The target is a phage tail assembly chaperone.

Target sequence: MTTKFALHPNPTFKADVKIPRAGEEDGVLTFTFKHYPLDQLAQMEKLDEKTAIDFVADIAAAWALPDEFSRENLETLLNNYPGALKAITETYYRELLGNREKN

Starting minibinder: SIAEEFVEEMLELLLTFLDMWEEGDRNYEKLIEEVEEAVNRIIKEMNLSEEEKEELRKKFEKLKKKMEKNASPEAIFLAFVGLFNYIRLVAYTN

Predicted structure:
Amino acid sequence: MTTKFALHPNPTFKADVKIPRAGEEDGVLTFTFKHYPLDQLAQMEKLDEKTAIDFVADIAAAWALPDEFSRENLETLLNNYPGALKAITETYYRELLGNREKN
Amino acid sequence: SIAEEFVEEMLELLLTFLDMWEEGDRNYEKLIEEVEEAVNRIIKEMNLSEEEKEELRKKFEKLKKKMEKNASPEAIFLAFVGLFNYIRLVAYTN
Repeated sequence: MTTKFALHPNPTFKADVKIPRAGEEDGVLTFTFKHYPLDQLAQMEKLDEKTAIDFVADIAAAWALPDEFSRENLETLLNNYPGALKAITETYYRELLGNREKN
Repeated sequence: SIAEEFVEEMLELLLTFLDMWEEGDRNYEKLIEEVEEAVNRIIKEMNLSEEEKEELRKKFEKLKKKMEKNASPEAIFLAFVGLFNYIRLVAYTN
């Protein structure tokens, strides 16, 4: 199936985030992340006045868990999985930047 | 391009900080130096306006001050993201 080019691209993309778990293999959590065209970078002003939960809520719209995608559940994720913030941040930026392939 | 290389370098430094946070390592002296060197190369080698140079220095100094004062890792993270997003912006527009 060929996706047609459109003037208004999909505002989101999905990516699998590999979240470290103590004593277990990494868990895979699929996030639905938001595109941020350059004209929207000004809307990210004052990030230094936000929390890490605010940051994740700004860049993501949903996740593939039965639990609601909410600030409360994001806080629970980040508290239970100390490596989650790095995994989410890395995946988001690597995908957003058009990630160059590398081993 | 050189701009893409700077963005990738700064992303790796941000990820290094996140590793340090995860490990409980708050010895930021070397990281501060690496970020400063990267910012200085960006200022020297990219065709930035004086306003862009000043804003980039301002964002770096905010990050540096937080690291030196041993601010919370969350506050450092957000200052780092702010610096990184600004570098992305100027890299794209120049």

Every structure here, and every gain, loss or tie, is computed rather than measured.

What does L14->F + K62->N do to the binder? L14 grazes target T89 and Y93, while K62 forms a salt bridge with target D48.

Result: Computed binding goes down, so the starting design remains the baseline. F14 presses against both neighbors, but binder L18 loses target L85, and N62 offers D48 only a hydrogen bond. Either loss could outweigh the added packing.

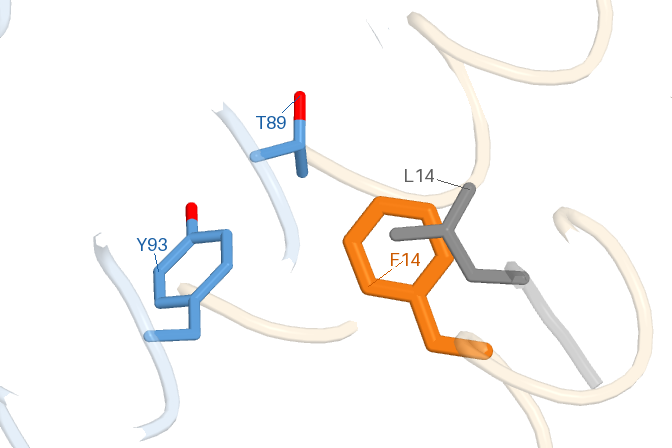
L14->F is shown beside target T89 and Y93, with the old side chain gray, the new one orange and target residues blue. Each close-up shows one of several predicted models, with close polar atoms joined by dashes; the description keeps to bonds found in a majority of the models.

What about V81->I + L89->Y? In helix 4, V81 touches target L47 and F55, and L89 meets target L41.

Result: Predicted affinity rises, making this the baseline. I81 contacts target F55 and Y93, and Y89 spans target L38, D39 and A42. Binder L78, R88 and Y92 also gain contacts, suggesting that the larger side chains seat the helix better.

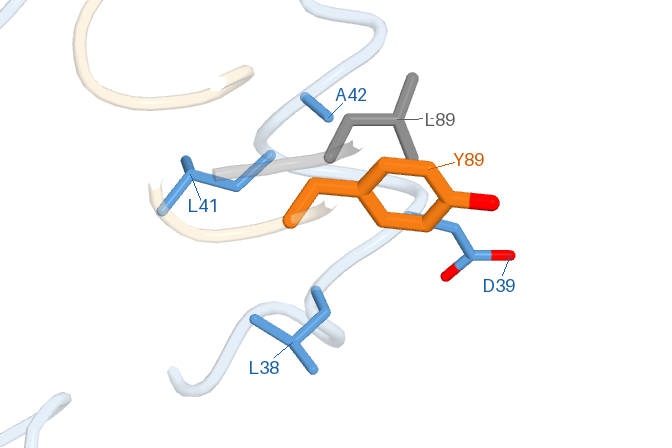
L89->Y is shown with target L38, D39, L41 and A42.

How does E4->Q + E74->L fare? E4 brushes target R100; E74 rests on target T51 and A52, hydrogen-bonding to the latter's backbone.

Result: A large predicted loss leaves the baseline unchanged. Q4 skims target N99. L74 keeps the packing, but its side chain cannot form the hydrogen bond, a likely cost.

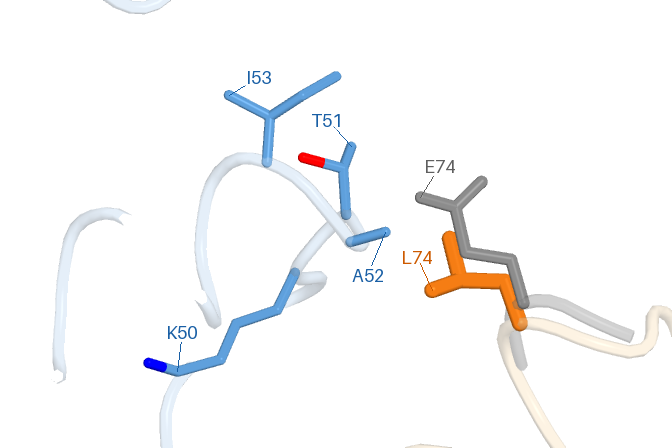
E74->L appears beside target K50, T51, A52 and I53.

What happens with V7->F + L15->K? In helix 1, V7 touches target L97, and L15 lies against target K86 and E90.

Result: Computed binding drops sharply, and neither mutation stays. F7 retains its partner, but binder L11 loses target Y93. K15 forms a salt bridge with E90, yet sits near the target's positive R94, which may repel it.

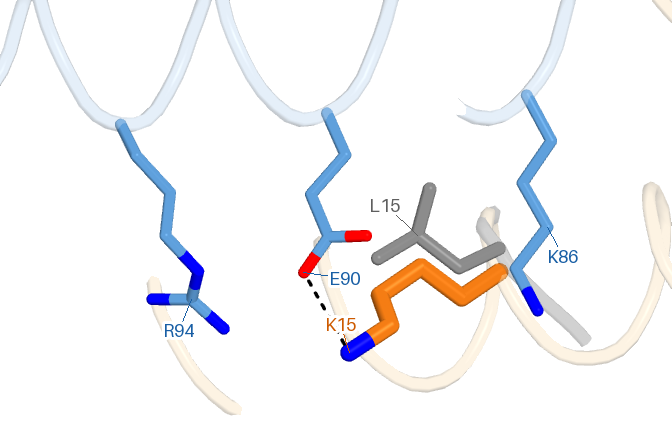
L15->K is drawn with target K86, E90 and R94.

Does K66->I + T93->N shift anything? K66, in helix 3, pairs with the charge of target D48, and T93 grazes target L38.

Result: Predicted affinity holds steady, as does the baseline. Neither new residue keeps a stable contact, and binder K62 also loses its bridge to D48, so these charge pairs appear dispensable.

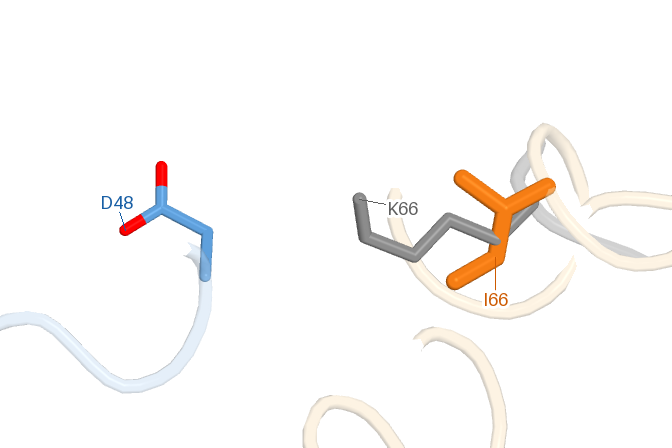
K66->I is shown near target D48.

Where does E8->M + D19->H lead? These helix 1 acids form salt bridges with target R94 and K86, respectively.

Result: Computed binding is about the same, and the baseline stays. Both bridges vanish, though H19 still touches K86. New contacts from binder E22 to target G83 and K86 may compensate.

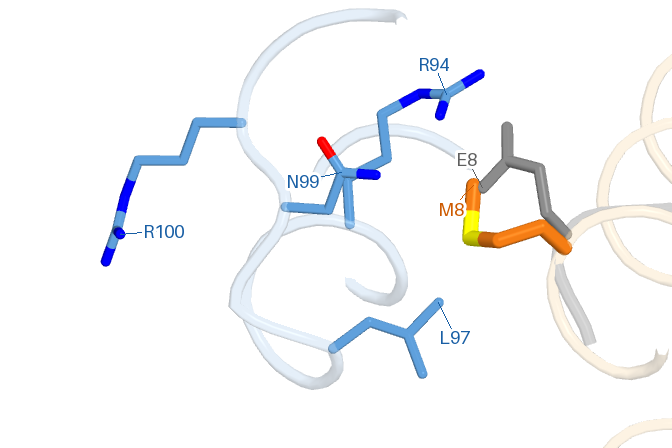
E8->M appears with target R94, L97, N99 and R100.

What comes of E12->Q + E74->D? E12 makes a salt bridge with target R94, while E74 contacts target T51 and the A52 backbone.

Result: A predicted gain carries both mutations into the baseline. Q12 only brushes R94, D74 preserves the backbone hydrogen bond, and binder W21 and F77 now reach A52. The shorter acid may draw these rings closer, though neither mutation is tested alone.

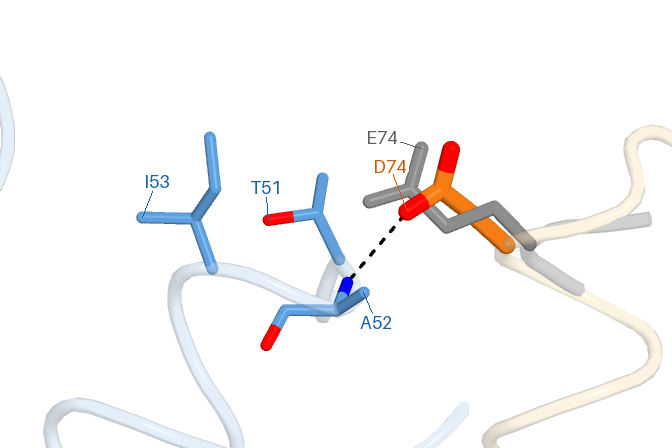
E74->D is shown beside target T51, A52 and I53.

How about L18->Y + F84->L? L18 nestles against target L85, K86 and T89, and F84 against target Y93.

Result: Predicted affinity falls steeply, and the pair is dropped. L84 still meets Y93, but Y18 loses T89, and binder D19 and W21 lose packing too. Tyrosine may be too bulky here, and removing the ring at 84 could add to the cost.

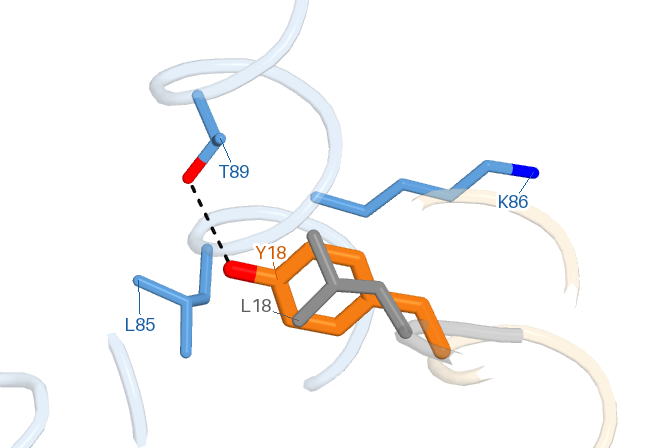
L18->Y is drawn with target L85, K86 and T89.

What does E22->D + Y92->F change? E22 touches target P82, and Y92 lies against target L38 and L97.

Result: With no clear predicted change, the baseline stands. D22 hydrogen-bonds to the backbone of target G83. F92 keeps both leucine contacts, suggesting that the ring matters more than the hydroxyl.

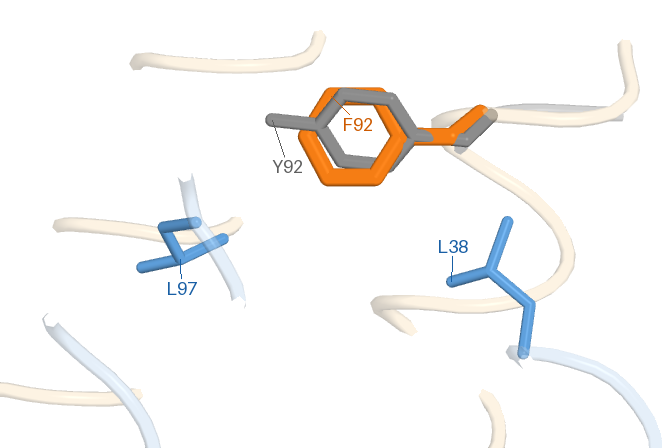
Y92->F appears with target L38 and L97.

And V7->A + L15->W? V7 rests on target L97, and L15 on target K86 and E90.

Result: Computed binding goes far down, so both are discarded. A7 falls short of the target. W15 adds target T89, but binder L18 loses that contact and binder R88 loses target L96. Together with the lysine design, this suggests that position 15 suits a moderately sized, nonpolar side chain.

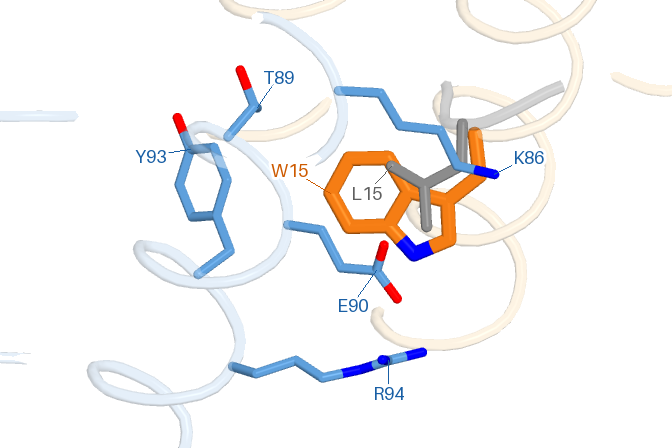
L15->W is shown among target K86, T89, E90, Y93 and R94.

What follows from E54->K + A71->E? Neither E54, in helix 3, nor A71, in a loop, consistently touches the target.

Result: Predicted affinity is essentially level, and the baseline is retained. The replacements also lack stable contacts, which probably explains the tie.

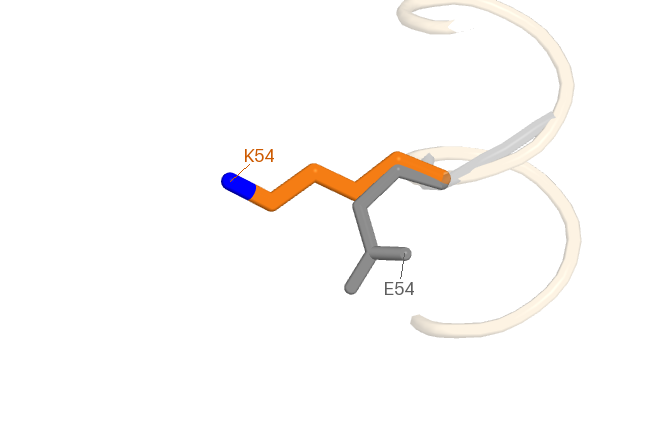
E54->K is shown with no target residue close enough to draw.

How does D74->T + Y92->W play out? D74 contacts target T51 and the A52 backbone, while Y92 spans target L38 and L97.

Result: This is a predicted loss, and neither mutation is kept. T74 maintains the hydrogen bond but loses T51, and W92 loses L97. The fit may suffer at either end of helix 4.

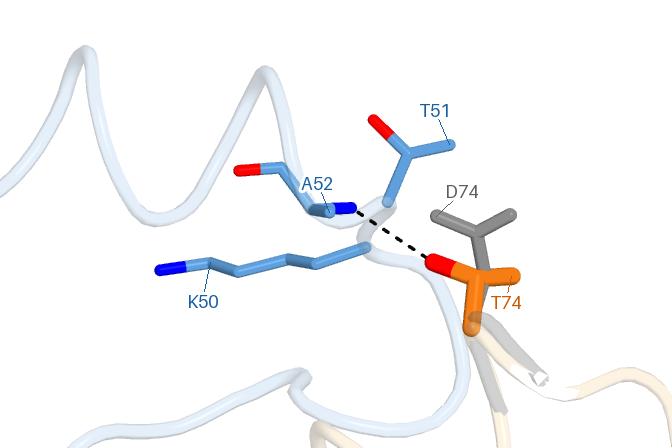
D74->T appears beside target K50, T51 and A52.

What about E8->H + Q12->K? E8 has a salt bridge to target R94, which Q12 only skims.

Result: Computed binding hardly moves, and the baseline stays. K12 makes no lasting contact, while H8 settles against target L97, perhaps offsetting the missing bridge.

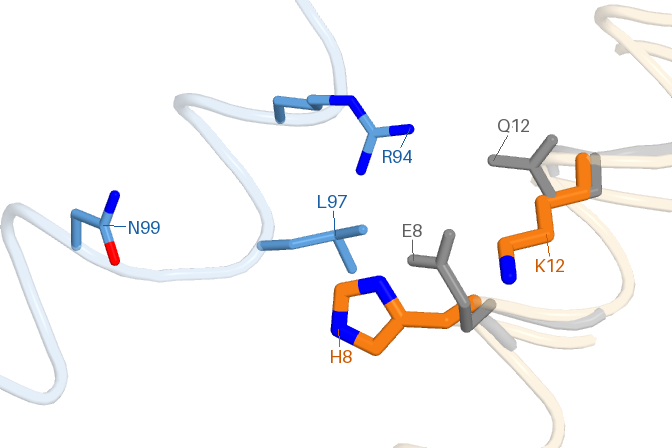
E8->H + Q12->K is drawn with target R94, L97 and N99.

Where does V7->F + L14->V land? V7 contacts target L97, and L14 lightly touches target T89.

Result: A predicted tie leaves the baseline in place. V14 loses contact, and F7 picks up target Y93 as binder L11 releases it. Since F7 seems tolerated, L15->K is the likelier cause of their earlier joint loss.

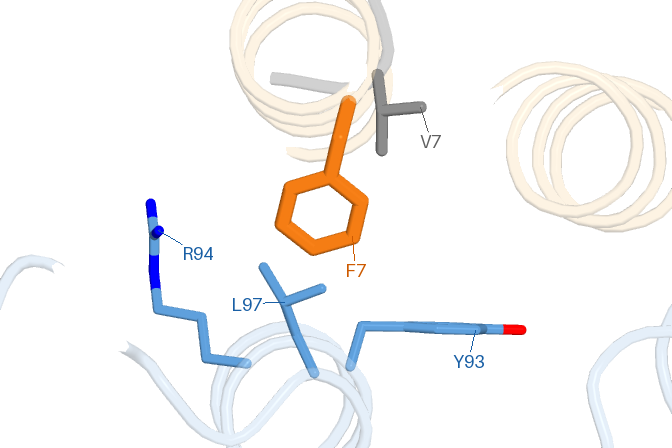
V7->F is shown with target Y93, R94 and L97.

What happens with I81->V + Y89->L, which restores two starting residues? I81 touches target F55 and Y93; Y89 covers target L38, D39 and A42.

Result: Predicted affinity falls, so I81 and Y89 remain. V81 loses Y93, L89 loses D39, and binder R88 and Y92 lose target L96 and L97, respectively. Again, the larger pair seems to support neighboring contacts.

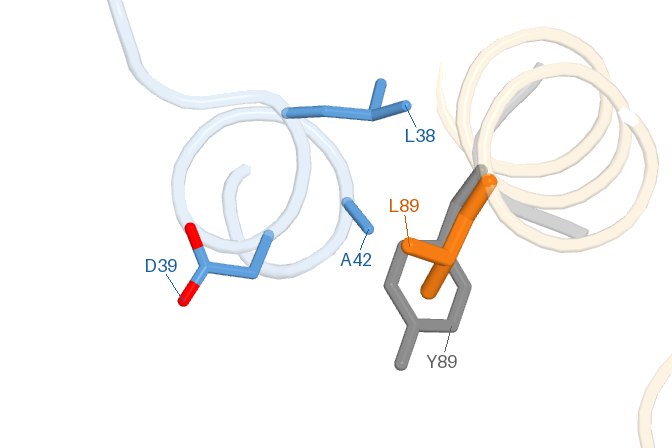
Y89->L appears with target L38, D39 and A42.

How does W21->V + Y89->R compare? W21 leans on target A52 and L85, and Y89 on target L38, D39 and A42.

Result: Computed binding goes down, and the design is set aside. V21 no longer reaches the target, and R89 merely grazes L38. Lost aromatic packing at either site is a plausible cause.

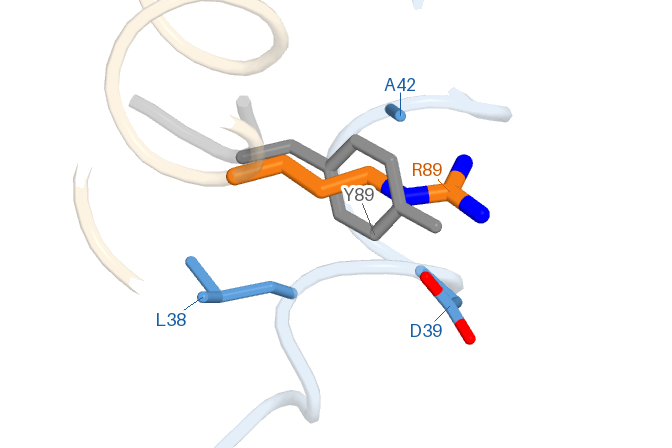
Y89->R is drawn beside target L38, D39 and A42.

What does A38->V + R88->I bring? Binder A38, in helix 2, has no stable target contact, while R88 lies along target L38, L96 and L97.

Result: Predicted affinity is little changed, and the baseline holds. V38 stays out of contact, and I88 trades L96 for target Y93. Binder V7 and L11 lose contacts, possibly cancelling any benefit from a more hydrophobic residue.

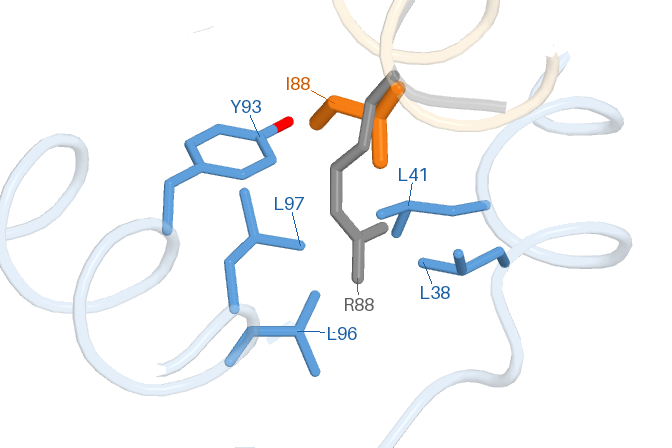
R88->I is shown among target L38, L41, Y93, L96 and L97.

And E22->A + R88->I? E22 meets target P82, and R88 the same target leucines.

Result: Computed binding is again level, and neither mutation is adopted. A22 only brushes P82, and I88 repeats its exchange of partners. Both positions appear forgiving.

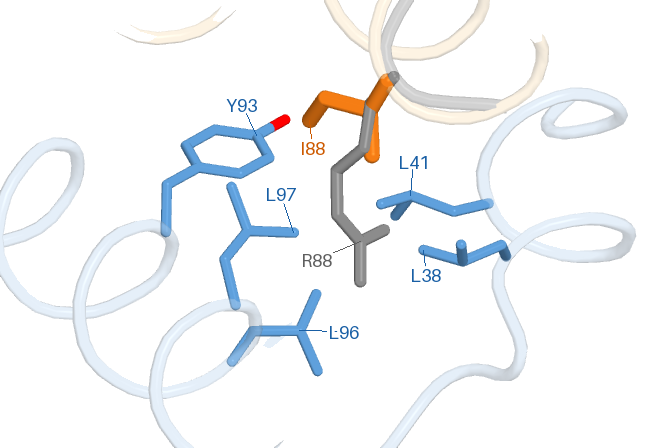
This design's R88->I appears with target L38, L41, Y93, L96 and L97.

What comes of F77->L + Y89->R? F77 sits among target A52, F55, L85 and T89, while Y89 covers target L38, D39 and A42.

Result: Predicted affinity falls, and the baseline stands. L77 retains only A52, and R89 just skims L38 and A42 without pairing with D39. Neither seems to replace a ring's broad surface, though their effects cannot be separated.

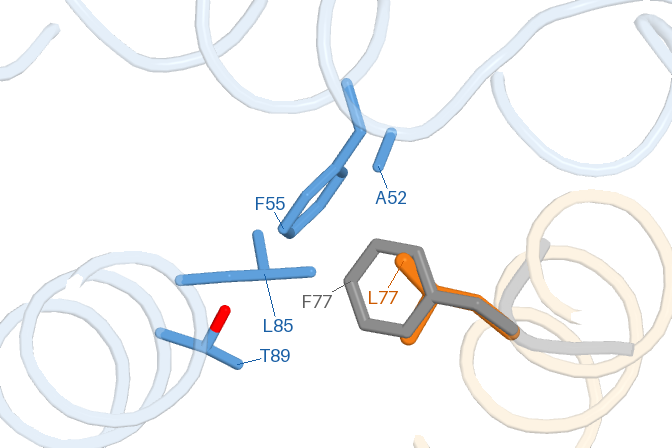
F77->L is drawn with target A52, F55, L85 and T89.

The best design overall carries E12->Q + E74->D + V81->I + L89->Y, a large predicted gain over the start, with a confidently modelled interface.

Final sequence: SIAEEFVEEMLQLLLTFLDMWEEGDRNYEKLIEEVEEAVNRIIKEMNLSEEEKEELRKKFEKLKKKMEKNASPDAIFLAFIGLFNYIRYVAYTN

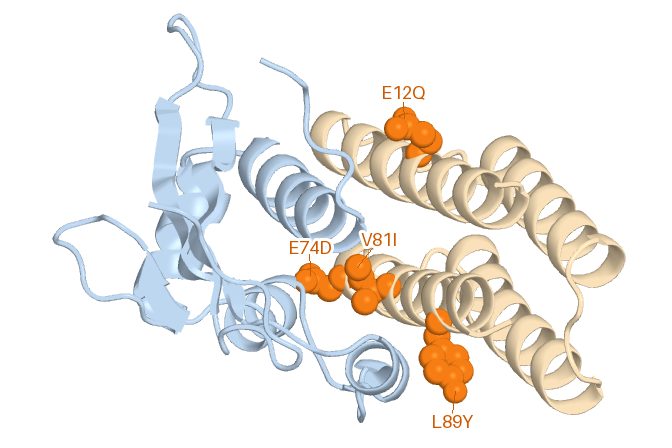
The final complex shows the target in pale blue, the binder in pale orange and the mutated side chains as orange spheres.

For this target, the predictions favor close nonpolar packing from binder helices 1 and 4. On helix 4, that means aromatic rings at 77, 84 and 89, isoleucine at 81, and tyrosine or phenylalanine at 92, together covering target L38, A42, F55, Y93 and L97. They also favor a short acid at binder 74, hydrogen-bonded to the target's A52 backbone. On helix 1, they favor leucines at 15 and 18 and tryptophan at 21, around target L85 and K86. These preferences are all inferred from paired mutations.

Salt bridges from binder positions 8, 12, 19 and 66 look optional. The changes to avoid, by these predictions, are charge or bulk at 15, extra bulk at 18, removing the acid at 74, and giving up the rings at 21, 77, 84 or 89.